Client: The target is the large polyvalent protein-associated domain-containing protein from a Spirochaetales bacterium: MNIKHKAYIINNSAYLYLLDFEDNYDYTFYTDNYLVMDTGRIAKEQYSFDEALSEVLKKHYLKPENIVALSAEGTQELINHVDDYELVNIL

The starting nanobody, numbered sequentially, is: QVQLVESGGGLVQAGGSLRLSCAASGIDVRKSLLAWYRQDPGKQRALVARINIAGMTGYDDSVKGRFTISRDNAKNTVHLQMNSLKPEDTAVYYCNAYDLLTEDDYWGQGTQVTVSS

Folding the sequences together gives this model.
Amino acid sequence: MNIKHKAYIINNSAYLYLLDFEDNYDYTFYTDNYLVMDTGRIAKEQYSFDEALSEVLKKHYLKPENIVALSAEGTQELINHVDDYELVNIL
Amino acid sequence: QVQLVESGGGLVQAGGSLRLSCAASGIDVRKSLLAWYRQDPGKQRALVARINIAGMTGYDDSVKGRFTISRDNAKNTVHLQMNSLKPEDTAVYYCNAYDLLTEDDYWGQGTQVTVSS
């Protein structure tokens, strides 16, 4: 099965990872040190992948100019570095 | 060479419990989407439980509150704890891993779970 997933860099530092998985889009925010900051889900029934991205940005008070999509290689690099770390508060 | 080996299936009375295990080799469970599927005779495989790389879990409504998926990163293993089993849980259960780095999909050979009334 082909699973759509994409990483975005936020304000040149943090990351957003969006994953089309089953009946949801799962999203994860990571620090620049690859630690989980936050997670959540968007139900797929009403949204495309790009619409889910927009909803995640709105929910987190971000605008499209705050993010840059990573290449497929950049997404793979993020996945290579991330673990099940505890959530880290970033202020 | 990727290998997923399920174990822990068998015959159990209704209300009982089983713990399925899936030992993975040649793939890193930390970088994979992991799931348990079930297959009834003459039907397509259906999702039972899933876990993503951030540890977020999801369940089919019919098993919520009774089944728990977990990942043991040190042993490169994924588990399905099945409690309060019902006859309708009878099926072949398959471990599935999707390697997010290679985008390859792998399946175990399945383990039979049979729940008697």

Consultant: Every structure and binding effect here is a computed prediction, not a measurement.

Client: What does M56R+L101A do?

Consultant: It is expected to hurt badly, leaving no reliable binding mode. The binder's CDR2 Met56 lies against target Asp26, Thr39, Gly40 and Arg41, where arginine could meet repulsion from Arg41. In CDR3, alanine would offer less than Leu101 to target Gln76, Ile79 and Asn80.

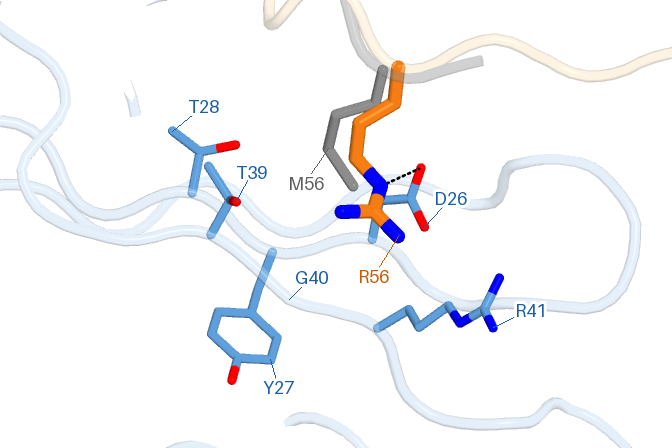
M56R near target Asp26 and Arg41, with the old side chain gray, the new one orange and target residues blue. The close-ups each come from a single predicted structure, whose polar contacts are dashed; a bond that most other predictions lack is treated as absent in the text.

Client: And N52E+M56I?

Consultant: The prediction is essentially unchanged. In CDR2, Glu52 trades asparagine's hydrogen bond to target Asp26 for an approach between like charges, and touches Leu19 instead of Phe21. Ile56 shifts to target Thr28 and Tyr85. New hydrophobic contacts elsewhere may compensate. The starting design remains the current lead.

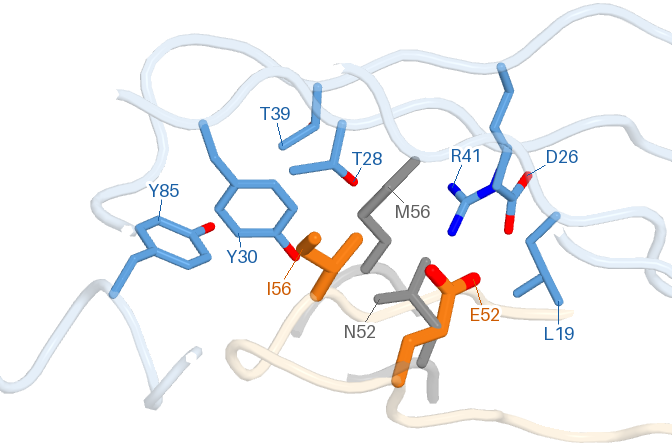
N52E+M56I with target Leu19, Asp26, Thr28 and Tyr85.

Client: What about R50K+N52Y+E103T?

Consultant: That is a large predicted loss, with no dependable pose. All three replacements disturb polar links to the target: Arg50's salt bridge and Asn52's hydrogen bond to Asp26, and CDR3 Glu103's hydrogen bond to His5. Their separate costs are unknown.

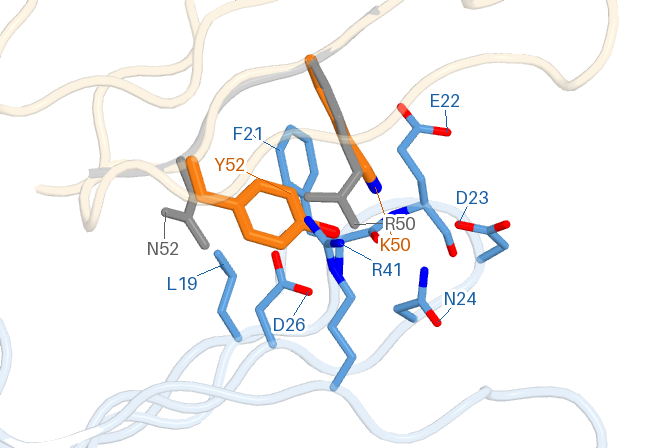
R50K+N52Y overlaid on the earlier pose, near target Phe21 and Asp26.

Client: How does I53L+L100F+L101I fare?

Consultant: It is computed to be unfavorable. Leu53 adds target Tyr17 and Phe100 adds Leu19, but Ile101 only grazes Gln76, losing leucine's contacts with Ile79 and Asn80 and its backbone hydrogen bond. Branching near the backbone may fit poorly against this target helix.

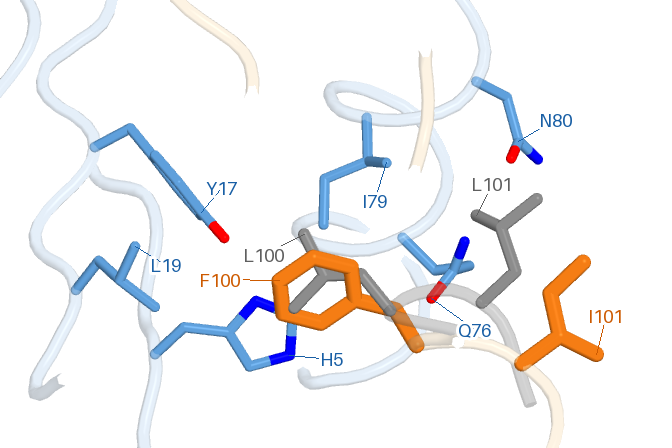
L100F+L101I with target Leu19, Gln76, Ile79 and Asn80.

Client: And R30Y+I51M+A54N?

Consultant: This mutant is expected to hurt greatly and cannot be placed reliably. Binder Arg30 and Ile51 only brush target Asp83 and Phe21, respectively, while Ala54 rests on Thr28. Asparagine may crowd that spot, but the contacts don't settle the cause.

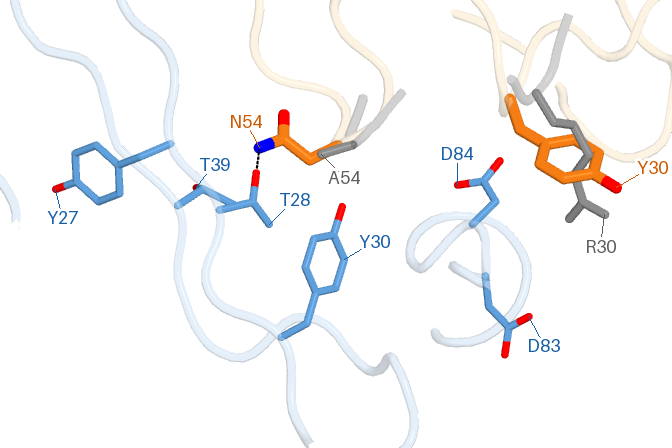
R30Y+A54N near target Thr28 and Asp83.

Client: What happens with K31R+L100F?

Consultant: A large loss is predicted, and the pose becomes uncertain. CDR1 Lys31 hydrogen-bonds to the target backbone at Ile79, Asn80 and Val82 and pairs with Asp83. Arginine's broader tip may not fit there, though Phe100 could also disturb Leu100's seat on target His5 and Ile79.

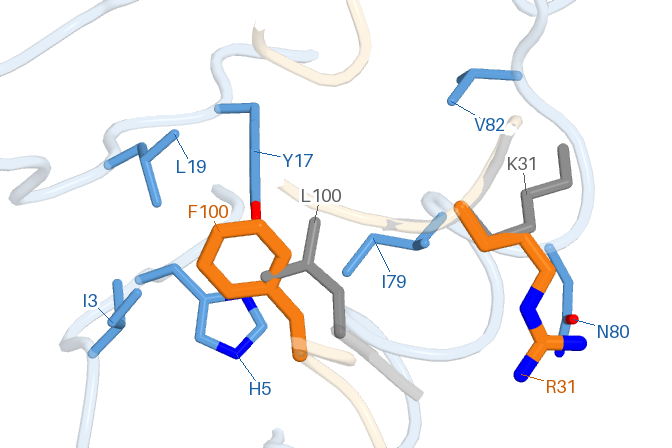
K31R+L100F overlaid on the earlier pose, near target His5, Ile79 and Asn80.

Client: And K31H+Y98I?

Consultant: This pair is computed to be favorable and becomes the current lead. His31 gives up the salt bridge to target Asp83 but still touches Ile79 and Asn80, keeping the hydrogen bond to Asn80's backbone. Binder Asn73 now bonds to Asp83. In CDR3, Ile98 adds target Met1 to tyrosine's contact with Ile3, perhaps suiting that greasy patch better. Either replacement could drive the gain.

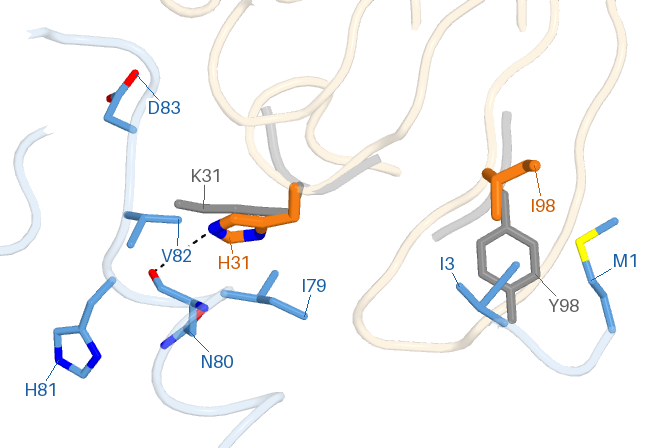
K31H+Y98I with target Met1, Ile3, Ile79, Asn80 and Asp83.

Client: What about L33I+E103G?

Consultant: It is expected to hurt severely, with no convincing complex. CDR1 Leu33 covers target Leu19 and Phe21, which isoleucine may reach differently. Glycine removes the Glu103 side chain, which lies along target Ile3, and may loosen CDR3.

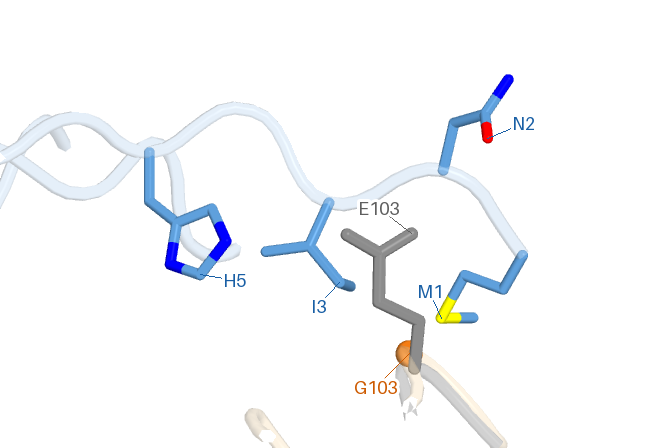
E103G overlaid on the earlier pose, near target Ile3 and His5.

Client: And L33Q+I53L+E103D?

Consultant: The predicted loss is large, and no pose is trustworthy. Gln33 brings a polar group toward target Leu19 and Phe21, Leu53 reshapes the side chain facing Tyr17 and Ile79, and Asp103 may be too short to keep glutamate's hydrogen bond to Ile3's backbone. This mutant cannot separate them.

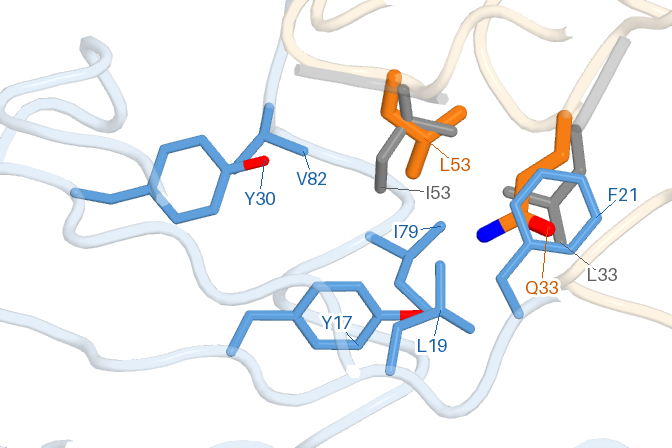
L33Q+I53L overlaid on the earlier pose, near target Tyr17, Leu19, Phe21 and Ile79.

Client: How about H31T+R50S+I53L?

Consultant: It is computed to be very unfavorable, with the placement unresolved. Serine cannot reproduce Arg50's salt bridge to target Asp26, and threonine may fall short of His31's contacts with Ile79 and Asn80.

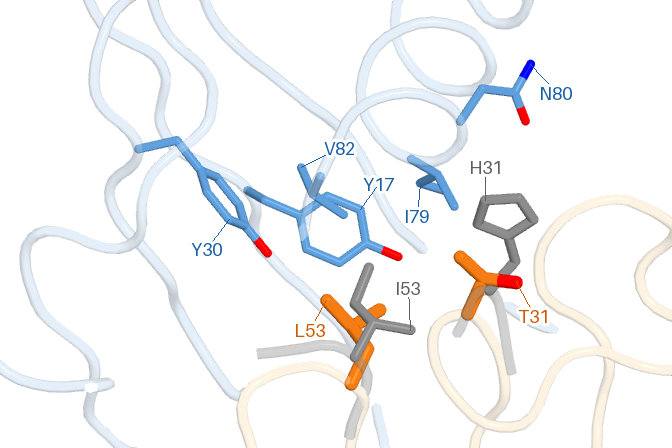
H31T+I53L near target Tyr17, Ile79 and Asn80.

Client: And L100E+L101F?

Consultant: That is a steep predicted loss, without a settled pose. Glu100 would put a charge against target Ile3, His5 and Ile79, where shedding water is probably costly. Phe101 may be too bulky for leucine's place beside Gln76 and Asn80.

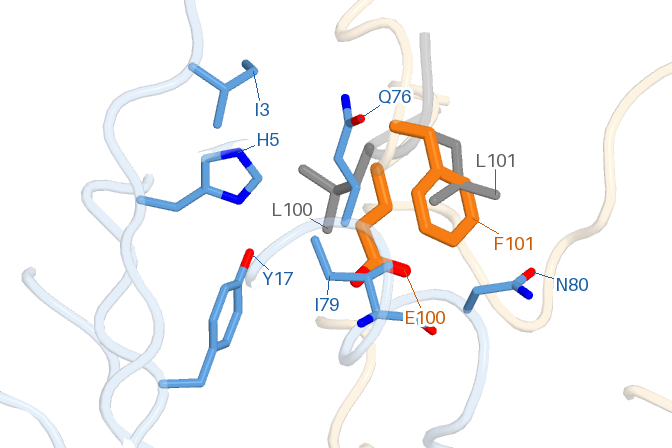
L100E+L101F overlaid on the earlier pose, near target Ile3, Gln76 and Ile79.

Client: What does L33Y+L101R do?

Consultant: It is expected to hurt considerably, despite new hydrogen bonds from Tyr33 to target Asp26 and from Arg101 to Asn80. Arg101 loses leucine's hold on Gln76, and binder His31 and Asn73 lose their bonds to Asn80 and Asp83. A poorer fit along the target helix may outweigh the additions.

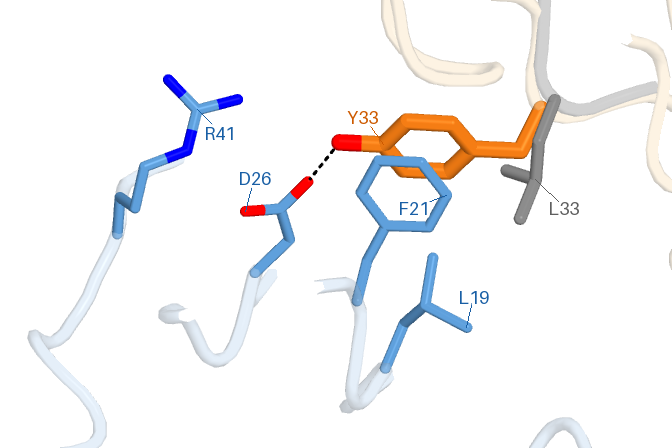
L33Y with target Leu19, Phe21 and Asp26.

Client: And G55D+M56G+D105E?

Consultant: A large loss is predicted, with no credible binding mode. Asp55 brings negative charge near target Asp84, and Gly56 strips away methionine's cover of Asp26 and Thr39 through Arg41. Glu105 lengthens a side chain touching target Met1. Any of these could contribute.

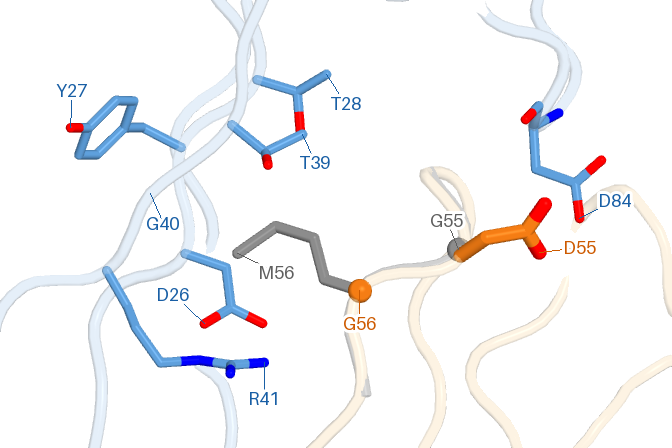
G55D+M56G overlaid on the earlier pose, near target Asp26, Arg41 and Asp84.

Client: What about A54N+E103D?

Consultant: It is computed to be strongly unfavorable, again lacking a firm pose. Both replacements appeared in earlier predicted losses, which fits limited room beside target Thr28 or a need for glutamate's reach toward Ile3. Neither is tested alone.

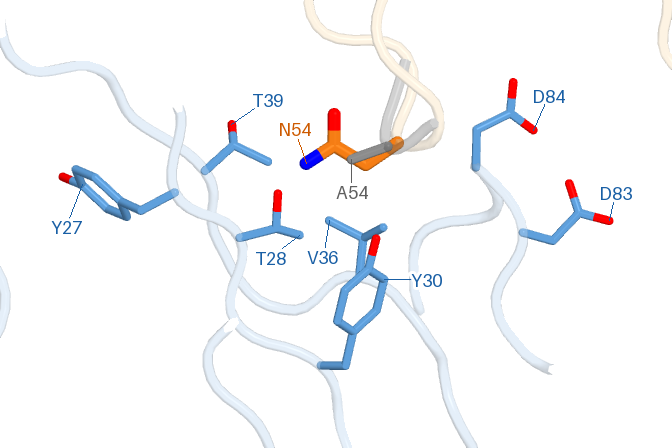
A54N overlaid on the earlier pose, near target Thr28 and Tyr30.

Client: And R50N+N52R+G58E?

Consultant: This is expected to hurt a great deal. Arg52 takes over the salt bridge to target Asp26, and Glu58 pairs with Arg41. But Asn50 scarcely reaches target Glu22, and framework Tyr37 and Leu47 lose that residue too. Salt bridges alone apparently don't replace the original fit.

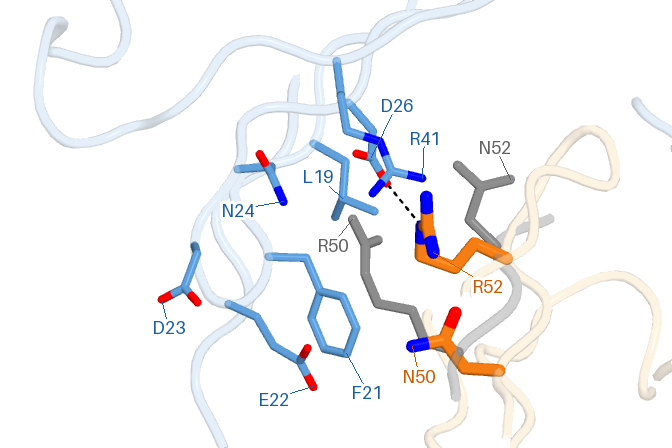
R50N+N52R with target Phe21, Glu22, Asp26 and Arg41.

Client: How does D28T+L33Q+I53L fare?

Consultant: It is a predicted gain and becomes the current lead. Gln33 keeps target Leu19 and Phe21, while Leu53 adds Val82 to Tyr17 and Ile79. Binder Ala35 now touches Phe21 and Arg50 bonds to its backbone, although His31 and Asn73 lose their hydrogen bonds. Binder position 28, in CDR1, has no steady target contact before or after. The earlier loss with L33Q+I53L+E103D casts suspicion on Asp103, but D28T could also help indirectly.

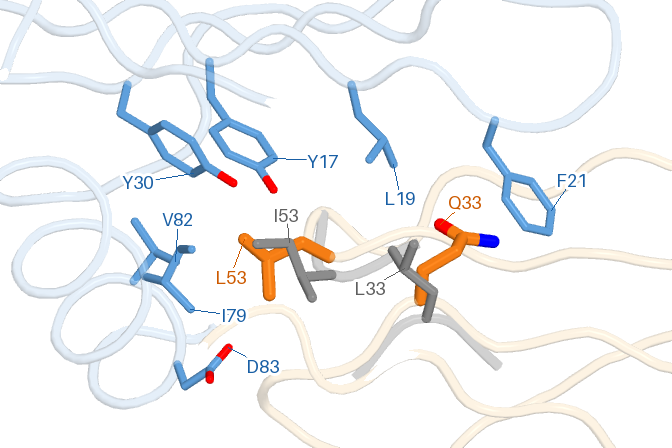
L33Q+I53L with target Tyr17, Leu19, Phe21, Ile79 and Val82.

Client: Which design is best overall?

Consultant: The one carrying D28T+K31H+L33Q+I53L+Y98I, a large predicted gain over the start with a confidently modelled interface: QVQLVESGGGLVQAGGSLRLSCAASGITVRHSQLAWYRQDPGKQRALVARINLAGMTGYDDSVKGRFTISRDNAKNTVHLQMNSLKPEDTAVYYCNAIDLLTEDDYWGQGTQVTVSS

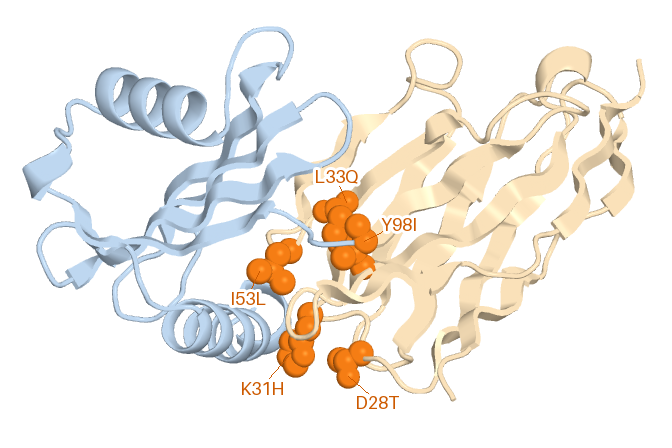
The final complex, with the target pale blue, the binder pale orange and side chains differing from the start as orange spheres.

Client: What does this target want from a binder?

Consultant: The predictions favor aliphatic side chains on its hydrophobic surface: binder Leu53, Ile98, Leu100 and Leu101 together cover target Ile3, Tyr17, Phe21, Ile79 and Val82. Binder His31 also meets Ile79, and Gln33 lies over Leu19 and Phe21.

They favor keeping the polar anchors too: binder Arg50 at target Asp26, Glu103 near Ile3 and His5, and Tyr37 at Glu22. Binder Asn52 and Met56 also meet Asp26, though one joint replacement is tolerated.

They argue against replacing binder Arg50 or Leu101, shortening Glu103, enlarging Ala54, or putting charge or bulk at position 100. Because replacements always come in groups, these cautions are inferences.